# A nanobody against a bacterial EthD domain protein

The target is an EthD domain-containing protein from bacteria, and the sequence shown may be one domain of it. The binding site is a largely helical surface, with a small contribution from strands.

Target sequence: MIKMIFCLRRKPGLTREEFQRYWLEEHAPKVRAAVEKIGMVRYVQSHSHDSAMGAAAARARGTADEYDGVMEGWWESEEQARAAFVANGPDAALMLLDDERRFIDLERSTIFMTREHVIF

Starting nanobody (VHH): EVQLVESGGGLVQAGGSLRLFCAASGFTISSYIMAWLRQAPGKRREWVALITSDGRTRYADSVKDRFTISRDNAKNTVSLQMNSLKPEDTAIYFCARFEFIFFDLWGQGTQVTVSS

Predicted complex (target, then binder):
């Protein structure tokens, strides 16, 4: 299993609520419709929310500004993901990127690939 | 500097043929999936053809049997032979490099116009 982490910041001019609503109600159904073509086996949105516990943890550590949310996407492997793209064409991936540009400040967002190590 | 540059676009009558070229510099195409995409006026950019590093090809249904993608590793180029052109093929054509599941490098595009 490999996992993509996408840490998102909202496009200027949107409130966090507007961003998170679009992400869940407009963007997520497009991801669901594209799941077979992009080969993704699991998709999770984690929406940032105001929390005294979160704020305290951040202050205690002096961490950088939070994101508006985190997307996690899983594939079985890079080879499986590439095979799905070759078999199904890239149109779904292009459509999803076009949709992301409508609400995400991509230049202030971060993507990276991970491998999970479950401790509990 | 990593770059893709398309050429070979132009005006052609319906039923005619055209060959597009994409020259890569700053990297070697032999290790990548390379693709052609197109964007018609008022439409989203759509995929046309791809060729894998091991030479397998895939085509969008709308161009299957009319278009052929090929690569020349010695010249570091990708080409698209377009036959039996239709007015619906009118678009800006882009060459792109594919990595993982993303197109991470694009050319500036070359215009193809098919007149009836």
């Amino acid at each position: 299993m490999i996992k993509m982490i996408f840490c998102l910041r909202r496009k200027p001019g949107l409130t966090r609520e507007e961003f998170q609503r679009y992400w869940l109600e407009e963007h997520a159904p497009k991801v669901r419709a594209a799941v077979e073509k992009i080969g993704m086996v699991r998709y999770v949105q984690s929406h940032s929310h105001d929390s005294a516990m979160g704020a305290a943890a951040a202050r205690a550590r002096g961490t950088a500004d939070e994101y508006d949310g985190v997307m996690e996407g899983w594939w079985e492997s890079e080879e499986q993901a590439r095979a799905a793209f070759v078999a199904n064409g890239p149109d779904a991936a292009l459509m999803l990127l076009d949709d992301e540009r409508r609400f995400i400040d991509l230049e202030r967002s971060t993507i990276f690939m991970t491998r999970e190590h479950v401790i509990f | 500097e990593v770059q893709l540059v398309e050429s070979g676009g132009g005006l052609v009558q319906a039923g005619g043929s055209l060959r597009l070229f994409c020259a890569a510099s700053g990297f070697t195409i032999s290790s990548y999936i390379m693709a052609w995409l197109r964007q018609a006026p008022g439409k989203r950019r759509e995929w046309v053809a791809l060729i894998t590093s091991d030479g397998r090809t895939r085509y969008a249904d709308s161009v299957k049997d009319r278009f052929t993608i090929s690569r020349d590793n010695a010249k570091n180029t990708v080409s698209l032979q377009m036959n039996s052109l239709k007015p619906e093929d009118t678009a800006i054509y882009f060459c792109a490099r594919f990595e993982f599941i993303f197109f991470d490098l694009w050319g500036q595009g070359t215009q193809v116009t098919v007149s009836s």

The structures and effects described here are computed from a structural model, so they are plausible predictions that no measurement has verified. Numbering is sequential along each chain rather than by an antibody scheme. Every mutant changes the nanobody and is compared with the parent, the best design up to that point.

## CDR2 beside the target's V86

Binder R58 lies against target V86 and A87 and hydrogen bonds to their backbone. What does R58H do?

Prediction: The change is expected to reduce affinity. Histidine touches only V86, and is probably too short to reach the backbone as arginine does in this parent.

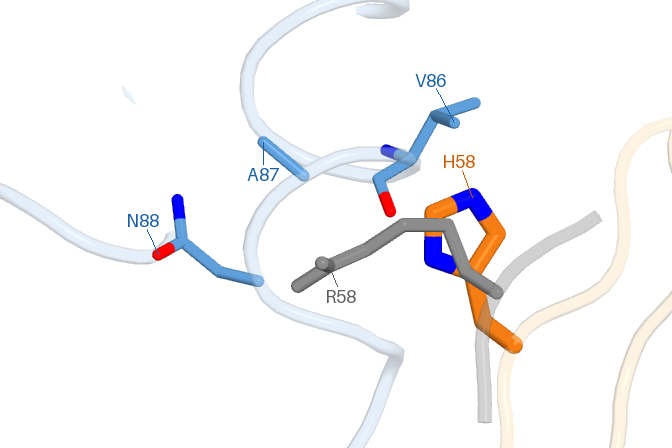
R58H near target V86, A87 and N88, with the old side chain in gray, the new one in orange and target residues in blue. Here and below, any dashes link polar atoms that lie close in one sampled model; the text goes by what most predictions agree on, which may be fewer bonds.

Binder R56 only grazes target V86. How does R56A compare?

Prediction: The mutant ranks about level with the parent. Alanine makes no lasting contact with the target, but there seems to be little to lose here.

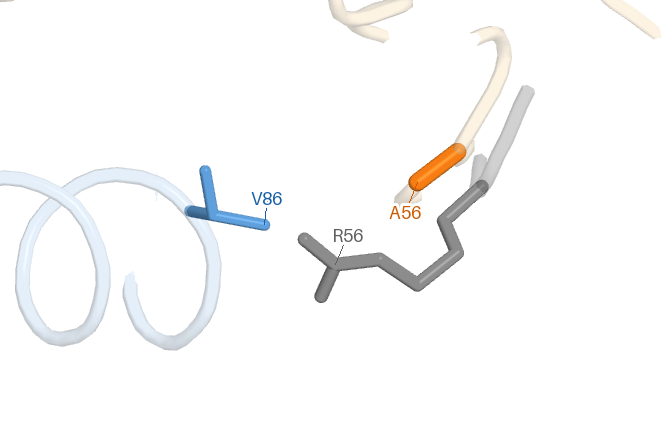
R56A beside target V86.

## The loops facing the target's E78, R82 and F85

In CDR3, binder F98 rests on target F85. What happens with F98I?

Prediction: The calculation favors this mutant, and it becomes the parent. Isoleucine rests on the same F85, so the contacts do not explain the gain. A smaller, branched hydrophobic side chain may simply fit better.

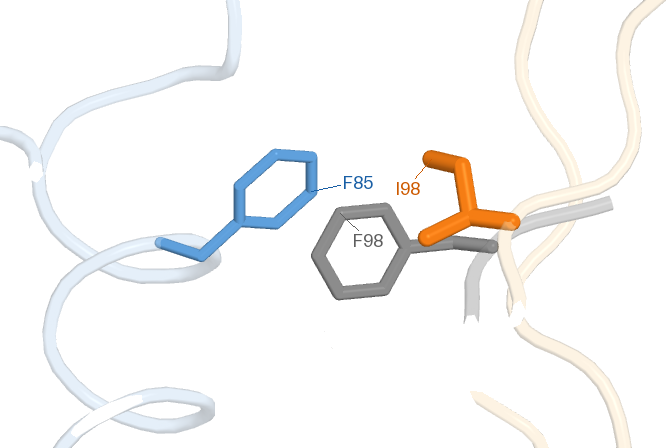
F98I next to target F85.

In CDR1, binder I33 leans on target R82. What is the effect of I33D?

Prediction: The change is expected to enhance affinity and is carried forward. Aspartate forms a salt bridge with R82, which likely suits that positive side chain better than a hydrocarbon neighbor does. The gain comes even though binder R56, also positive, now sits close to R82.

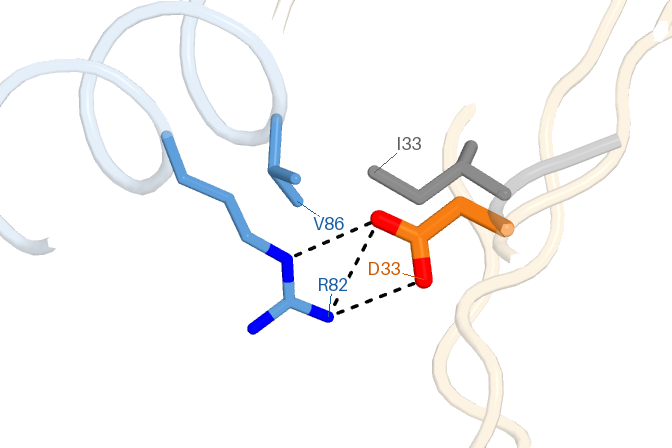
I33D with target R82 and V86.

Binder S53, in CDR2, just brushes target R82. How does S53N fare?

Prediction: The ranking hardly moves. Asparagine is just as loosely in touch with R82, so its amide apparently finds no useful partner.

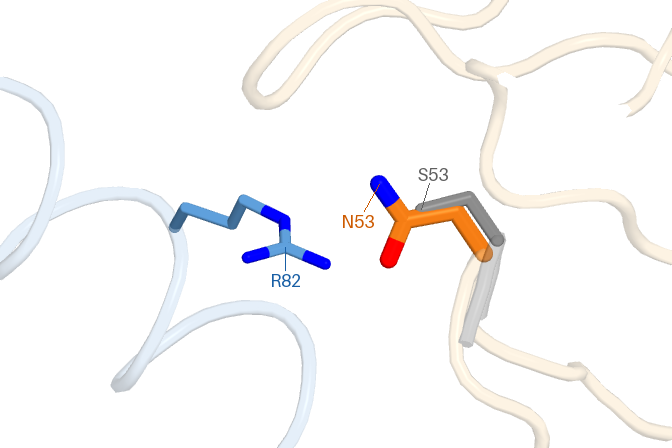
S53N near target R82.

In the current parent, binder F100 of CDR3 lies against target E78. What does F100N do?

Prediction: The calculation has no clear preference, and phenylalanine stays. Asparagine hydrogen bonds to the backbone of E78, perhaps an even trade for the ring's packing.

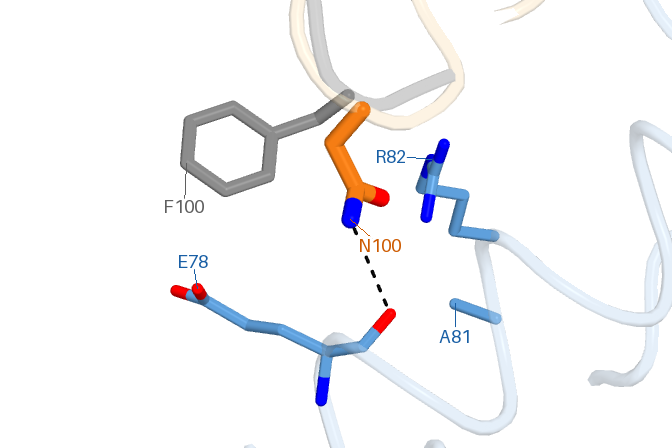
F100N with target E78, A81 and R82.

Binder R56 in CDR2 now holds its positive charge near target R82. What does R56A do in this setting?

Prediction: Expected affinity is again essentially unchanged. Alanine removes the like-charge pairing and makes no stable contact of its own. Any repulsion is probably weak, as it can be between flexible side chains exposed to water.

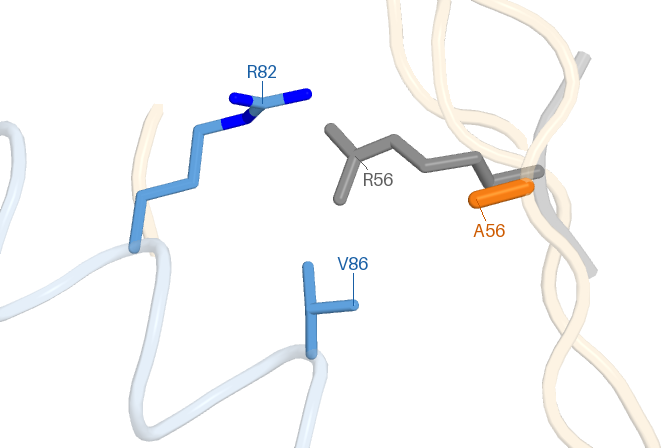
R56A near target R82 and V86.

## CDR3 along the target's helical face

Binder F103 sits against target F85, P90 and L94. What follows from F103Y?

Prediction: The mutant ranks higher and takes over as parent. Tyrosine keeps those contacts and adds a hydrogen bond to the backbone of P90. Its hydroxyl likely anchors the ring without sacrificing hydrophobic packing.

The surroundings adjust as well. Binder R44 gains a salt bridge with target D91, binder R45 meets target L94, and binder L50 meets target F85, while binder W47 leaves target G89.

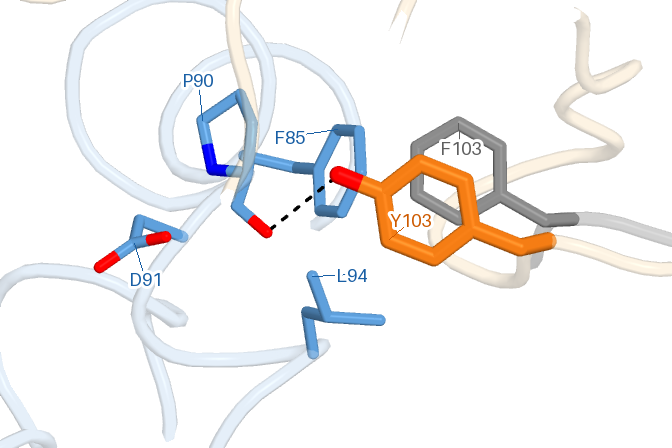
F103Y among target F85, P90, D91 and L94.

Binder F100 still rests on target E78. How does F100M compare?

Prediction: Neither residue is clearly favored. Methionine lies against E78 too, suggesting that this contact does not need an aromatic ring.

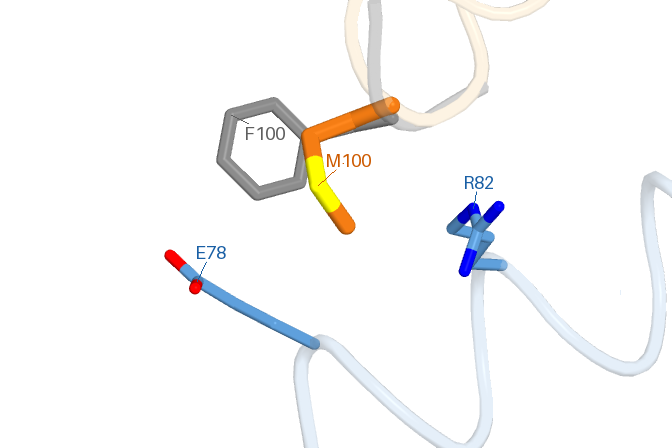
F100M beside target E78 and R82.

Binder I101 contacts target W75, A81 and F85. What happens with I101A?

Prediction: Mutant and parent rank about the same. Alanine keeps A81 and F85 but no longer reaches W75. The salt bridge from binder R44 to target D91 and the contact of binder L50 with target F85 also disappear, so none of these seems essential by itself.

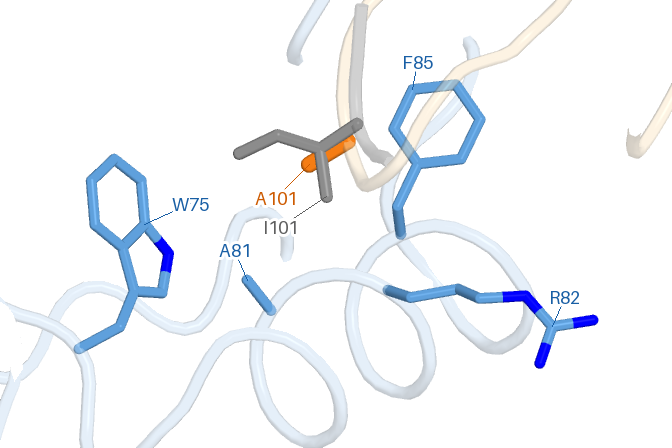
I101A with target W75, A81, R82 and F85.

## The CDR2 side of the interface

By now binder R58 only rests on target A87, without its earlier backbone hydrogen bonds. What is the effect of R58G?

Prediction: Little change in affinity is expected. Glycine has no persistent target contact, and binder R44 picks up target M95. The contrast with R58H may reflect the different parent, in which arginine has less to lose.

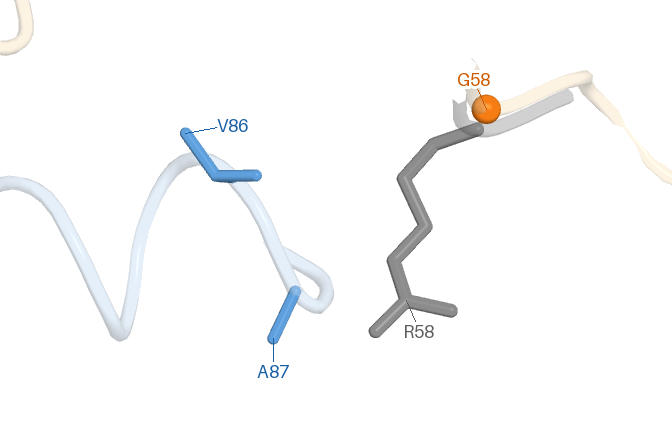
R58G near target V86 and A87.

Binder L50 is seated against target F85 and P90. How does L50P fare?

Prediction: The calculation strongly disfavors it. Proline loses F85 and scarcely reaches P90. Binder R44 and W47 lose their salt bridge and backbone hydrogen bond, respectively, to target D91, and R44 ends up near the like charge of target R102. Proline probably leaves a gap, and it may also distort the nanobody's strand.

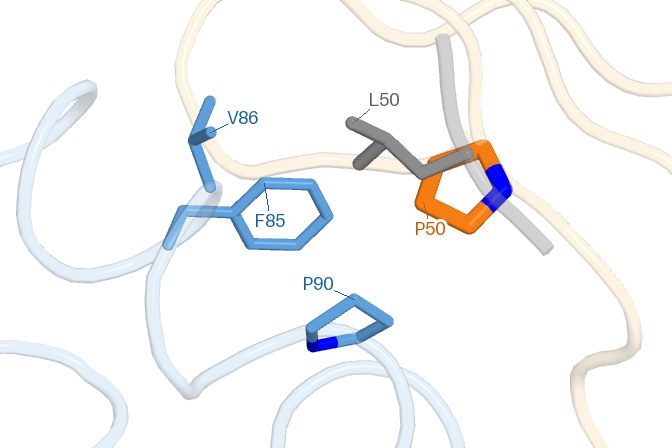
L50P with target F85, V86 and P90.

Binder S53 remains at the fringe of target R82. What does S53Q do?

Prediction: The mutant is on a par with the parent. Glutamine, though longer than asparagine, still only skims R82, so extra polar reach appears to offer nothing here.

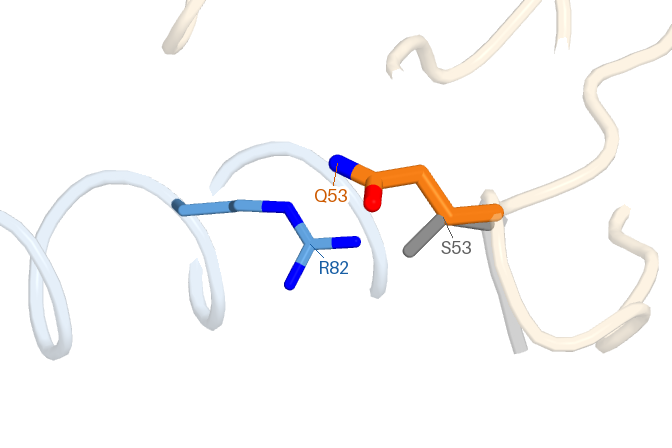
S53Q near target R82.

What happens when binder L50, lying on target F85 and P90, undergoes the change L50Y?

Prediction: Expected affinity holds roughly steady, and leucine stays. Tyrosine keeps both contacts and extends to V86. There seems to be room for a larger side chain, but no reward for it.

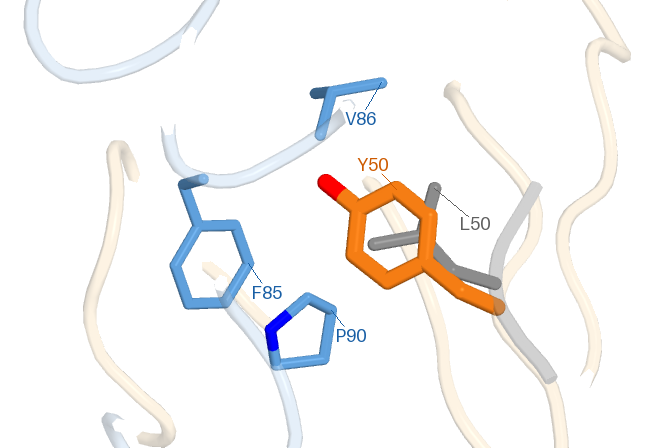
L50Y with target F85, V86 and P90.

How does L50A affect the same binder position, where leucine meets target F85 and P90?

Prediction: This mutant ranks far lower. Alanine makes only a glancing contact with P90, and binder Y103 also loses its hold on target F85. Alanine lacks proline's backbone constraints, so missing bulk is the likely common cause. Leucine and tyrosine both fill this space and may help seat Y103.

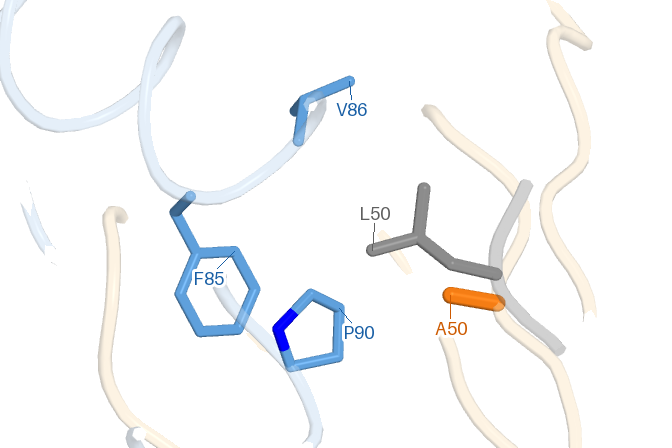
L50A with target F85, V86 and P90.

## The CDR3 side of the interface

Binder Y103 lies against target F85, P90 and L94 and hydrogen bonds to the P90 backbone. What follows from Y103K?

Prediction: The change is expected to reduce affinity sharply. The model cannot settle on a reliable binding arrangement, so there are no new contacts to interpret. Placing a charge in this hydrophobic patch is plausibly costly.

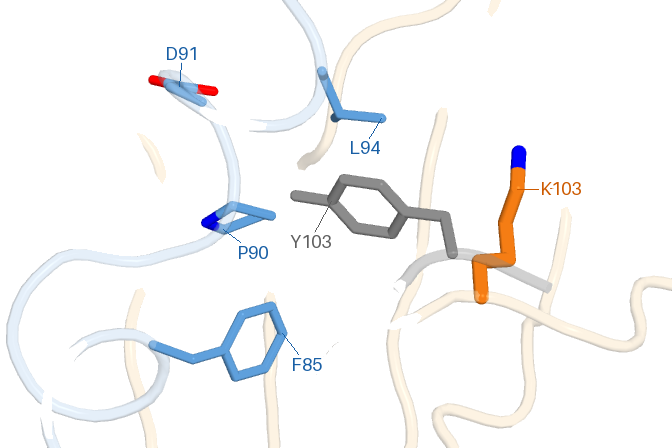
Y103K near target F85, P90, D91 and L94.

Binder F100 has target E78 as its partner. What does F100W do?

Prediction: The calculation treats the two about equally. Tryptophan touches both E78 and R82, and binder R44 gains contact with target M95. With asparagine and methionine also tolerated, this position appears to be permissive.

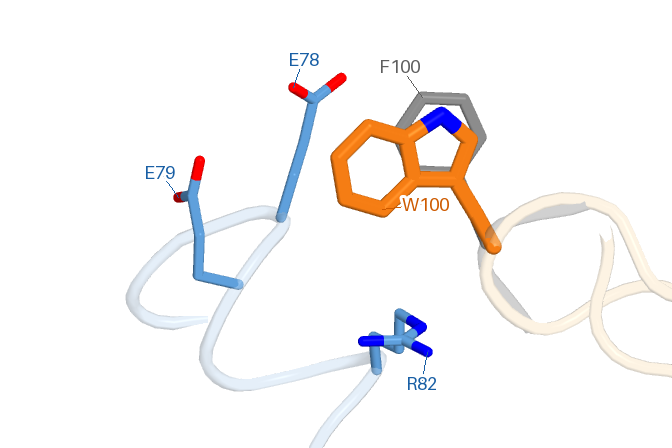
F100W with target E78, E79 and R82.

Binder I101 nestles against target W75, A81 and F85. How does I101M compare?

Prediction: No real difference in rank emerges. Methionine keeps the same partners, although binder L50 loses contact with target F85. As with alanine, the exact shape of the nonpolar side chain seems to matter little.

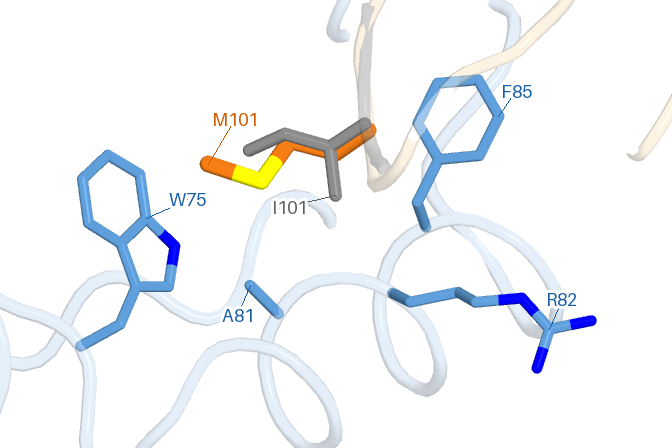
I101M with target W75, A81, R82 and F85.

Binder Y103 combines packing against target F85, P90 and L94 with its hydrogen bond to P90. What is the effect of Y103I?

Prediction: The change is disfavored by the calculation. Isoleucine keeps P90 and L94 but loses F85 and the hydrogen bond. Binder R44 parts from target D91 and binder R45 from target L94 and the like-charged R101, while binder W47 regains target G89. Hydrophobicity alone apparently cannot replace the ring's reach and the hydroxyl.

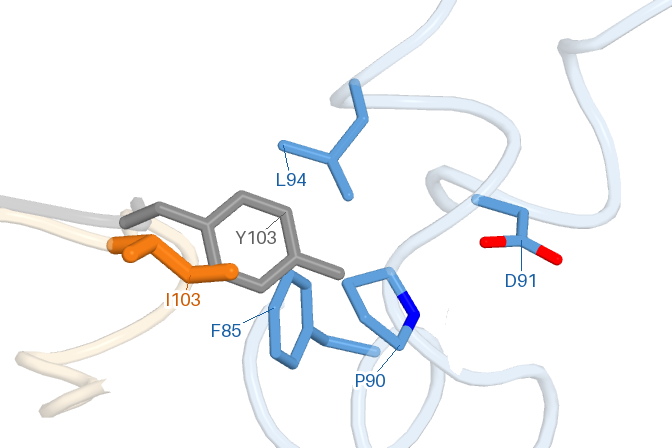
Y103I among target F85, P90, D91 and L94.

## The overall best design

The best design carries I33D, F98I and F103Y. It ranks far higher than the starting nanobody, and its interface is predicted with confidence.

Final sequence: EVQLVESGGGLVQAGGSLRLFCAASGFTISSYDMAWLRQAPGKRREWVALITSDGRTRYADSVKDRFTISRDNAKNTVSLQMNSLKPEDTAIYFCARIEFIFYDLWGQGTQVTVSS

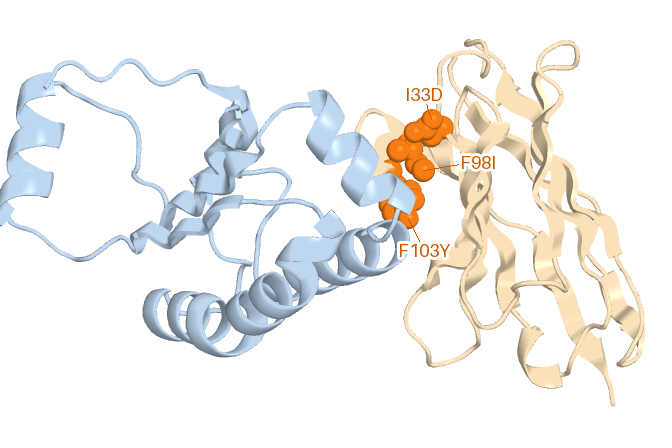
The whole final complex, with the target in pale blue, the binder in pale orange and the side chains that differ from the start as orange spheres.

## What this target wants from a binder

The predictions favor good coverage of the hydrophobic patch formed by target F85, P90 and L94. Binder position 103 does best with tyrosine, which packs there and hydrogen bonds to the backbone. Position 50 needs a bulky side chain such as leucine or tyrosine, and position 98 prefers isoleucine to phenylalanine. Opposite target R82, aspartate at binder position 33 is favored for its salt bridge.

The nanobody's framework also takes part, though it is never varied. Binder L37, R45 and W106 contact target L94, and binder W47 covers target P90 and D91. Binder R44 and R45 form salt bridges with target D91 and D98, respectively.

Binder positions 53, 56, 100 and 101 tolerate the changes tried, and extra contacts there bring no predicted gain. Position 58 appears to matter when its arginine bonds to the target backbone. The changes to avoid are above all alanine or proline at 50 and lysine at 103, and to a lesser degree isoleucine at 103.